Interviewer: What is the target?

Designer: An NADP oxidoreductase from Actinomycetes. The site combines helices and loops, offering a nanobody both hydrophobic side chains and exposed backbone.

Interviewer: The target sequence is: MKVSVIGAGAIGGNIARLLSEAGHDVLIADARGPESVDSAVTAAGAHPVELTAATKERDVVILAIPFGVQPKLKELVETAPESTVVVDTSNYYPTLNGHIPAVVDGQVESLWSQEQLGRPIVKAWNAALAETQRSKGKPAGSADRIAIPVAGDSAEARATVMALVDDTGFDAYDAGLLAQSWRQQPGTPAYCTELGMEDLGRALAAAEKDRAPATRDRLMAHFGSLAAMPSHEETVATNRAAHQ

The starting nanobody is: EVQLVESGGGLVQAGGSLRLFCAASGFTFGFDAMAWLRQAPGKRREWVAYIFEGGMTMYADSVRDRFTISRDNAKNTVSLQMNSLKPEDTAIYFCAASYDSNNYEDVFQDETIHWGQGTQVTVSS

This is the structural model for those sequences.
């Protein structure tokens, strides 16, 4: 497929590398320009381009930028063909993104993103840590393969993104409509807990919308109180423990 | 490519003050977070203070009310004002930055943080 990744940080770089290795036609863009892209990503076959070229004649555009930056991308995203599937990989955290009144008042993060970008989106890859995405993928059919939830309002768009999730080494879980994507937000049982398909389905079903922001904020405070940086495994264990 | 350069370390007597400075380059969307961490001999590296793009700050309990982190987003600089220094503040102090982290937890992981080379702070009794 013809895929663009916007944002060349840890998340965007990993997705672009993995999709290039899977044989997709991948463009990668960052506001710093094409020369800022890590050589490991370009060696995998991703083609660095200017932001203004990143949306032209693409099947999928993947946004791997901070949640609060998305309003600034509306005009760029509008240049993409109407048939282009737009993917949002981001999460809302007050400590990172500041106070966003609508989201604080309970708007589903993906619905806010959709409003800011002015077009339909698919939510994917938001519920896996950067290190999970970098190193924990396995071939299709592997036992204990980690699953990633995919939410969006078009069944065809979800299926398209689910195929890309599979190509990045993860099982794709059809998480249904975008209005239900709060089930994969920070502070929910599914969020960054490295679950297989069956356990992920149970975690999504167990999510509690009204409690998720408080759980997110307790987790942020917990990580902020630690005297030493946690390991990846400690981080996953902490996220899991928050829902016991 | 993100580059971080620390300065301002040195020797100071207990009760004294130092100001650390960090210059960061190679970043266009802004850093999600900039931080100071420290490592005393034989200890694990520990976080000291964070400052986020929106201006929110967080401090380790051991330095709260004595240290102040600030940033200049236009220059991509962060500083740490350290007052009422104690011998237990003796450590190598590292500037760190995290960007394009979709997950708050990634800010706290070594694999996603860009580091400087460090500057020594020594507090004598």

How should we read the results?

Designer: All structures and binding effects are computed, not measured. Numbering is sequential along each chain, with no antibody scheme. Each mutant is built on and compared with the current lead, initially the starting nanobody.

Interviewer: What does N103->H do in CDR3?

Designer: It is predicted to leave binding about the same, so asparagine stays. Both residues hydrogen-bond to the target's N126 backbone. Histidine trades a bond to target Y191 for one to the A128 backbone and packs more widely, without a net gain.

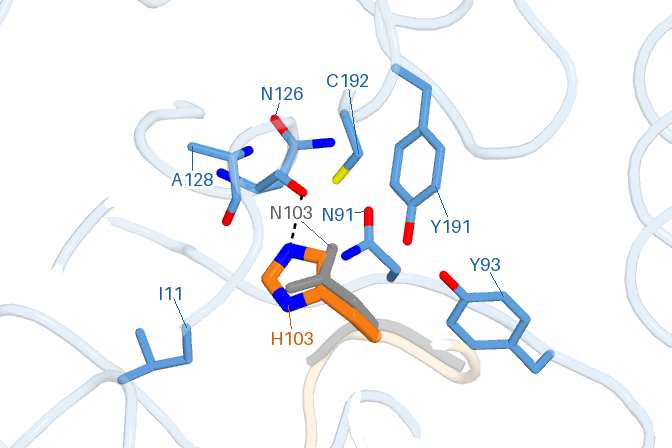
N103->H near target N126, A128 and Y191, with the old side chain gray, the new one orange and target residues blue. In every panel, a dashed line is a polar contact in that particular model; the text counts only contacts that most of the models share.

Interviewer: And D32->E in CDR1?

Designer: Predicted binding hardly changes, and aspartate stays. The longer glutamate still rests against target P66 and adds a hydrogen bond to N97, to no evident benefit.

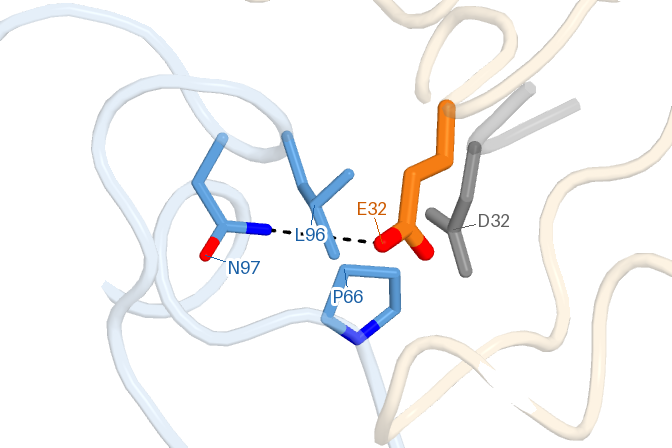
D32->E beside target P66, L96 and N97.

Interviewer: What about F52->T/N103->F?

Designer: The pair is predicted to weaken binding and is dropped. In the current lead, CDR2's F52 lies against target T95 and L96. Threonine offers less hydrophobic surface, while phenylalanine cannot make N103's side-chain hydrogen bonds. Either could matter, but the mutant has no reliable structure to inspect.

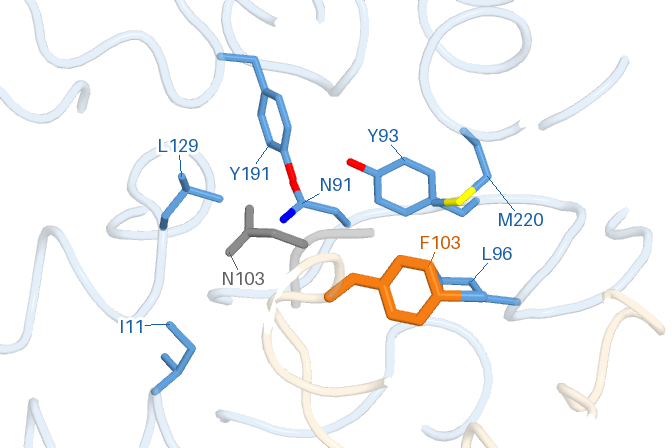
N103->F among target Y93, L129 and Y191.

Interviewer: How does F29->H/F108->H fare?

Designer: It is predicted to weaken binding, so both phenylalanines stay. CDR1's F29 contacts target A31 and V69, and CDR3's F108 meets target F223, G224 and M229. Histidine may be too polar for these patches, though the mutant's placement is uncertain and neither mutation can be singled out.

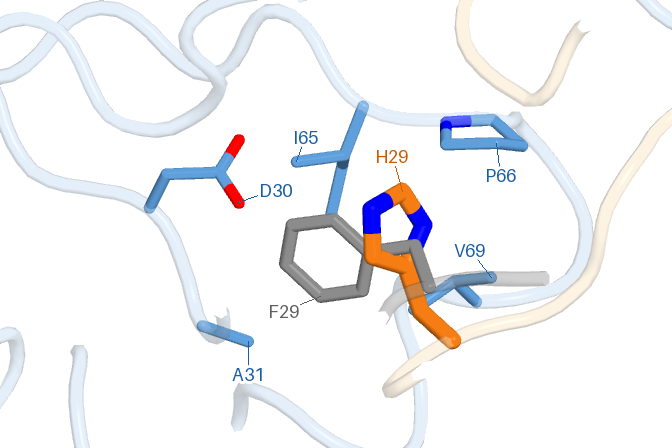
F29->H near target A31, P66 and V69.

Interviewer: What happens with N103->S?

Designer: Binding is predicted to weaken, and serine is rejected. Its contacts are uncertain, but since asparagine and histidine both reach target N126 and Y191, serine may simply be too short.

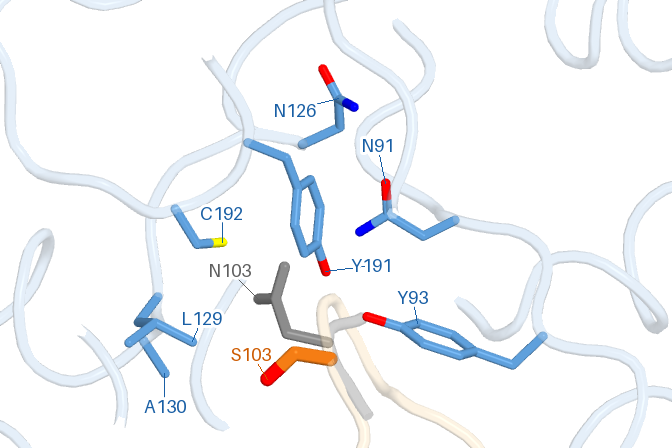
N103->S near target N126, L129 and Y191.

Interviewer: And next door, Y104->F?

Designer: This is predicted to strengthen binding and becomes the current lead. The ring keeps target Y93, L96 and M220 as neighbors and exchanges F223 for T95. Its backbone hydrogen bond to Y93 disappears, as does some packing by binder F29 and M58. Perhaps these largely hydrophobic surroundings prefer a ring without a hydroxyl; the contacts alone don't explain the gain.

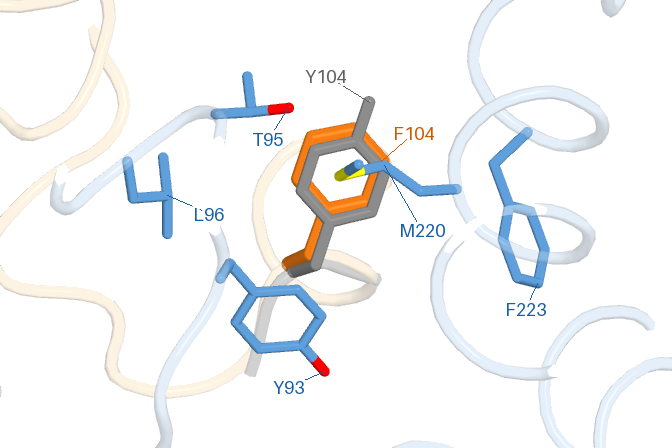
Y104->F among target Y93, T95, L96, M220 and F223.

Interviewer: What does Q109->N do in CDR3?

Designer: It leaves predicted binding much as it is, so glutamine stays. Glutamine touches target H232 and hydrogen-bonds to T235, whereas the shorter asparagine only grazes that area. Binder F29 regains packing elsewhere, which might compensate.

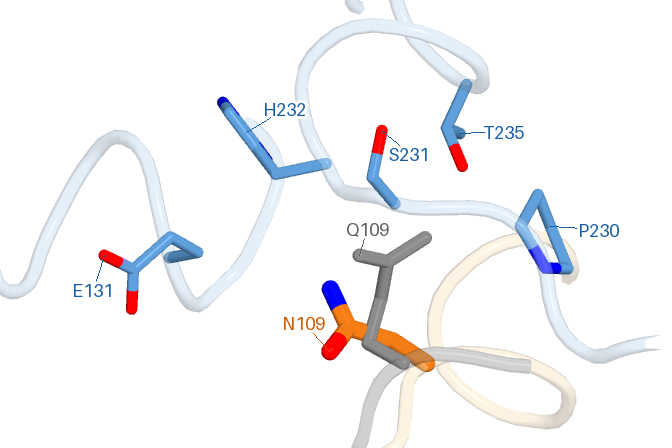
Q109->N near target E131, H232 and T235.

Interviewer: How about M56->N in CDR2?

Designer: That is predicted to strengthen binding, and it joins F104 in the current lead. Methionine leans on target T95, while asparagine just brushes the stretch from P94 to G98. Binder W47 and Y99 also lose contacts, so this structure offers no clear explanation.

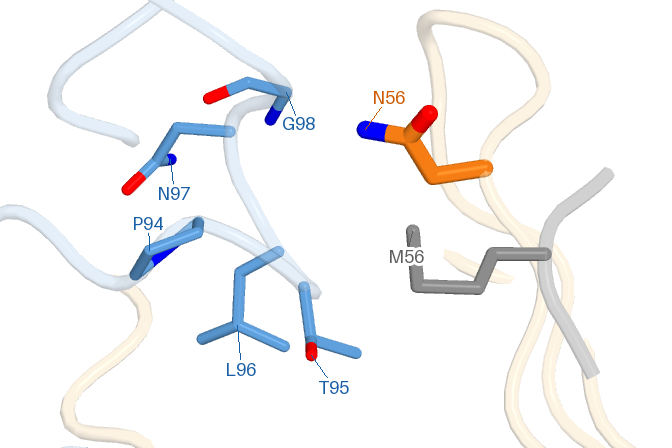
M56->N beside target P94, T95 and L96.

Interviewer: And N56->Q/M58->H, in the same loop?

Designer: Together they are predicted to weaken binding, and neither is kept. Q56 only skims target T95, and position 58 moves from T95 to a hydrogen bond with the target's G224 backbone. Framework W47 loses its hold on target G224 and L226, a possible cost despite new CDR1 contacts.

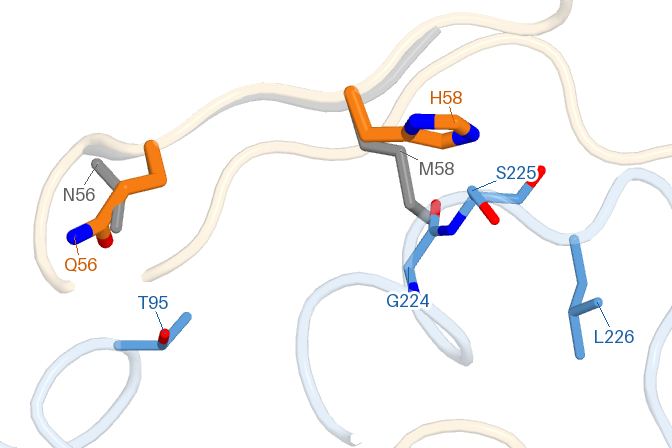
N56->Q/M58->H near target T95, G224 and L226, with the old binder laid onto the new pose.

Interviewer: What does reversing a CDR3 charge with D106->K do?

Designer: It is predicted to weaken binding sharply, so aspartate stays. D106 sits against target A130 and hydrogen-bonds to its backbone. Lysine is longer and its side chain cannot accept such a bond, a plausible cause, although the mutant cannot be placed with confidence.

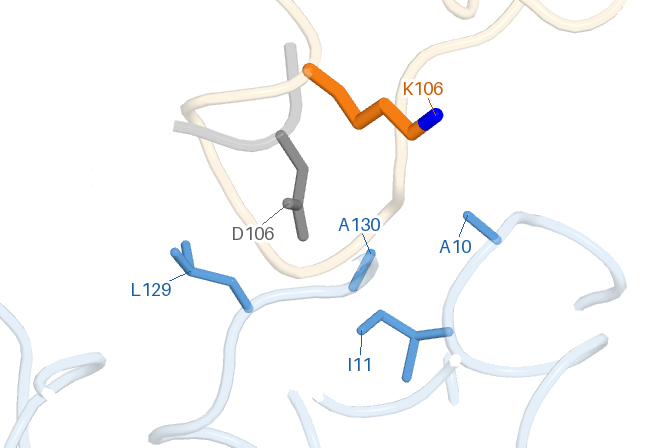
D106->K near target A10, I11, L129 and A130.

Interviewer: And F108->K?

Designer: Predicted binding weakens greatly, and lysine is discarded. In the current lead, F108 nestles against target F223 and P230. No dependable structure emerges for the mutant, but a charge probably suits this hydrophobic patch poorly, consistent with the earlier pair containing H108.

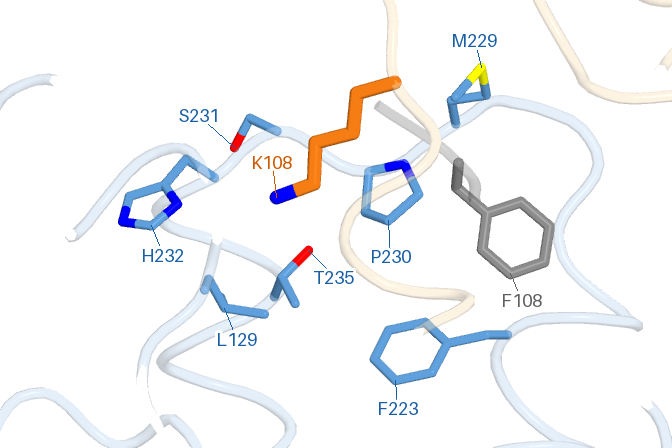
F108->K near target F223, M229 and P230.

Interviewer: What about I113->L in CDR3?

Designer: Binding is predicted to hold steady, and isoleucine remains. Both isomers make only glancing contact with target M229, so their shape probably matters little.

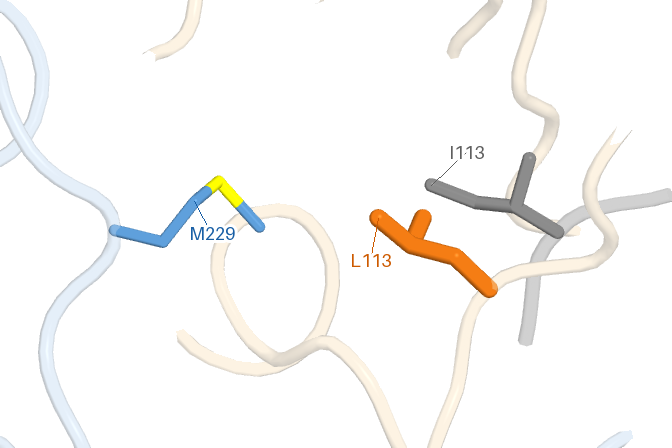
I113->L beside target M229.

Interviewer: How does S101->V/N102->L fare?

Designer: This CDR3 pair is predicted to strengthen binding, and both enter the current lead. Beforehand, S101 and N102 scarcely engage the target. Now V101 meets target L96, while L102 fits among target I11, A64, I65, P66, T89 and S90, its backbone hydrogen-bonding to N91. Binder Y99 and D100 also gain contacts around target G9. Burying hydrophobic surface probably helps, though neither mutation can take the credit alone.

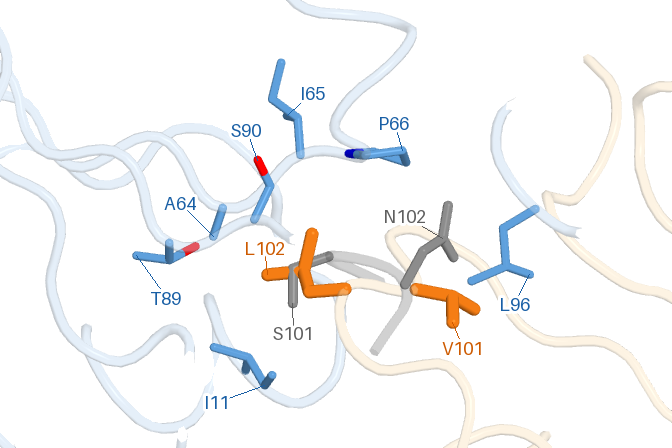
S101->V/N102->L among target I11, I65, P66, T89 and L96.

Interviewer: What happens with Q109->A?

Designer: Predicted binding is essentially unchanged, and glutamine is retained. Alanine gives up hydrogen bonds to target T235 and the P230 and H232 backbones, and hardly reaches M229. As with asparagine, this suggests that glutamine's bonds add little, perhaps because water can replace them.

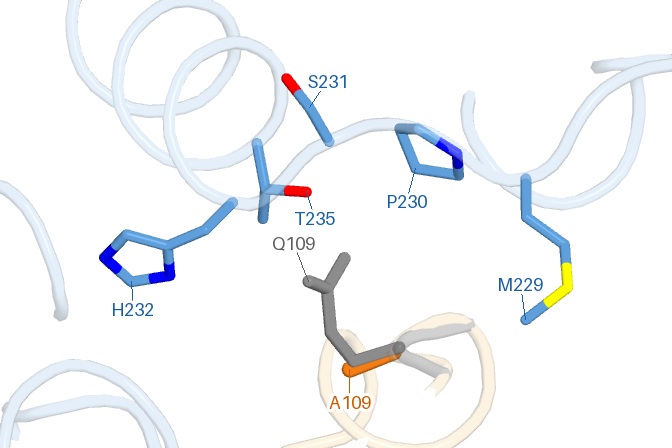
Q109->A near target P230, H232 and T235.

Interviewer: And F27->W/F52->H?

Designer: The combination is predicted to weaken binding and is set aside. CDR1's F27 rests on target R32, but tryptophan finds no lasting contact. H52 keeps target L96 and hydrogen-bonds to its backbone, yet loses T95. Contacts shift elsewhere too, including loss of binder N56's bond to the T95 backbone, so the cause is unresolved.

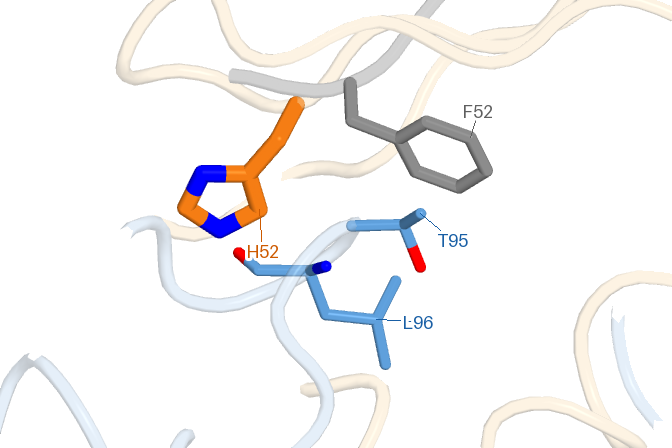
F52->H beside target T95 and L96.

Interviewer: What about F52->Y alone?

Designer: Tyrosine is predicted to weaken binding, so phenylalanine stays. Both rings cover target T95 and L96, and binder F104 even gains a backbone hydrogen bond to target Y93. The contacts don't account for the loss, though partly burying a hydroxyl could be costly.

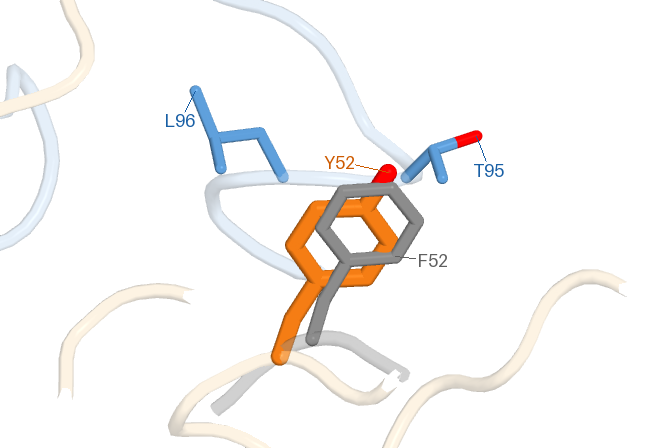
F52->Y beside target T95 and L96.

Interviewer: Which design comes out best overall?

Designer: The one carrying M56->N/S101->V/N102->L/Y104->F. It is predicted to bind far more strongly than the start, with moderate confidence in the modelled interface.

Its sequence is: EVQLVESGGGLVQAGGSLRLFCAASGFTFGFDAMAWLRQAPGKRREWVAYIFEGGNTMYADSVRDRFTISRDNAKNTVSLQMNSLKPEDTAIYFCAASYDVLNFEDVFQDETIHWGQGTQVTVSS

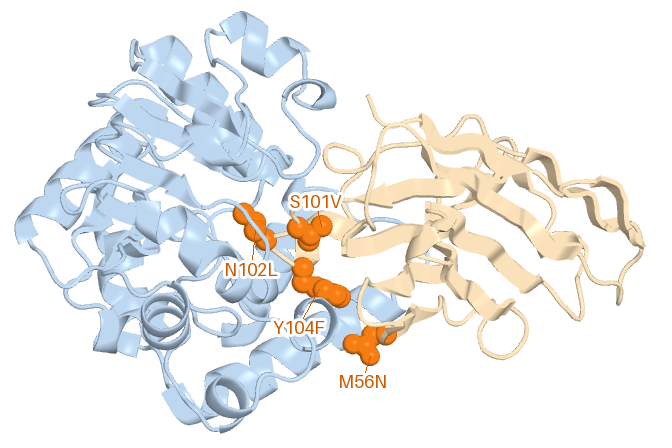
The whole final complex, with the target pale blue, the binder pale orange and side chains that differ from the start as orange spheres.

Interviewer: So what does this target want from a binder?

Designer: The predictions favor a CDR3 that combines hydrophobic packing with polar anchors. That means aliphatic V101 and L102 as a pair, F104 against target Y93, L96 and M220, and F108 against target F223. Binder position 103 suits asparagine or histidine, reaching the target's N126 backbone, and 106 suits aspartate at target A130. Binder D100 forms a salt bridge with target R32, and binder E105 hydrogen-bonds to target Y93, Y191 and N239, though no mutant tests either.

In CDR2, the predictions favor phenylalanine at 52 and asparagine at 56, which in the final design hydrogen-bonds to the target's P94 and T95 backbone. They argue against lysine at 106 or 108, serine at 103, and tyrosine at 52 or 104. Binder positions 32, 109 and 113 tolerate the substitutions tried, and an extra hydrogen bond alone is no promise of stronger predicted binding.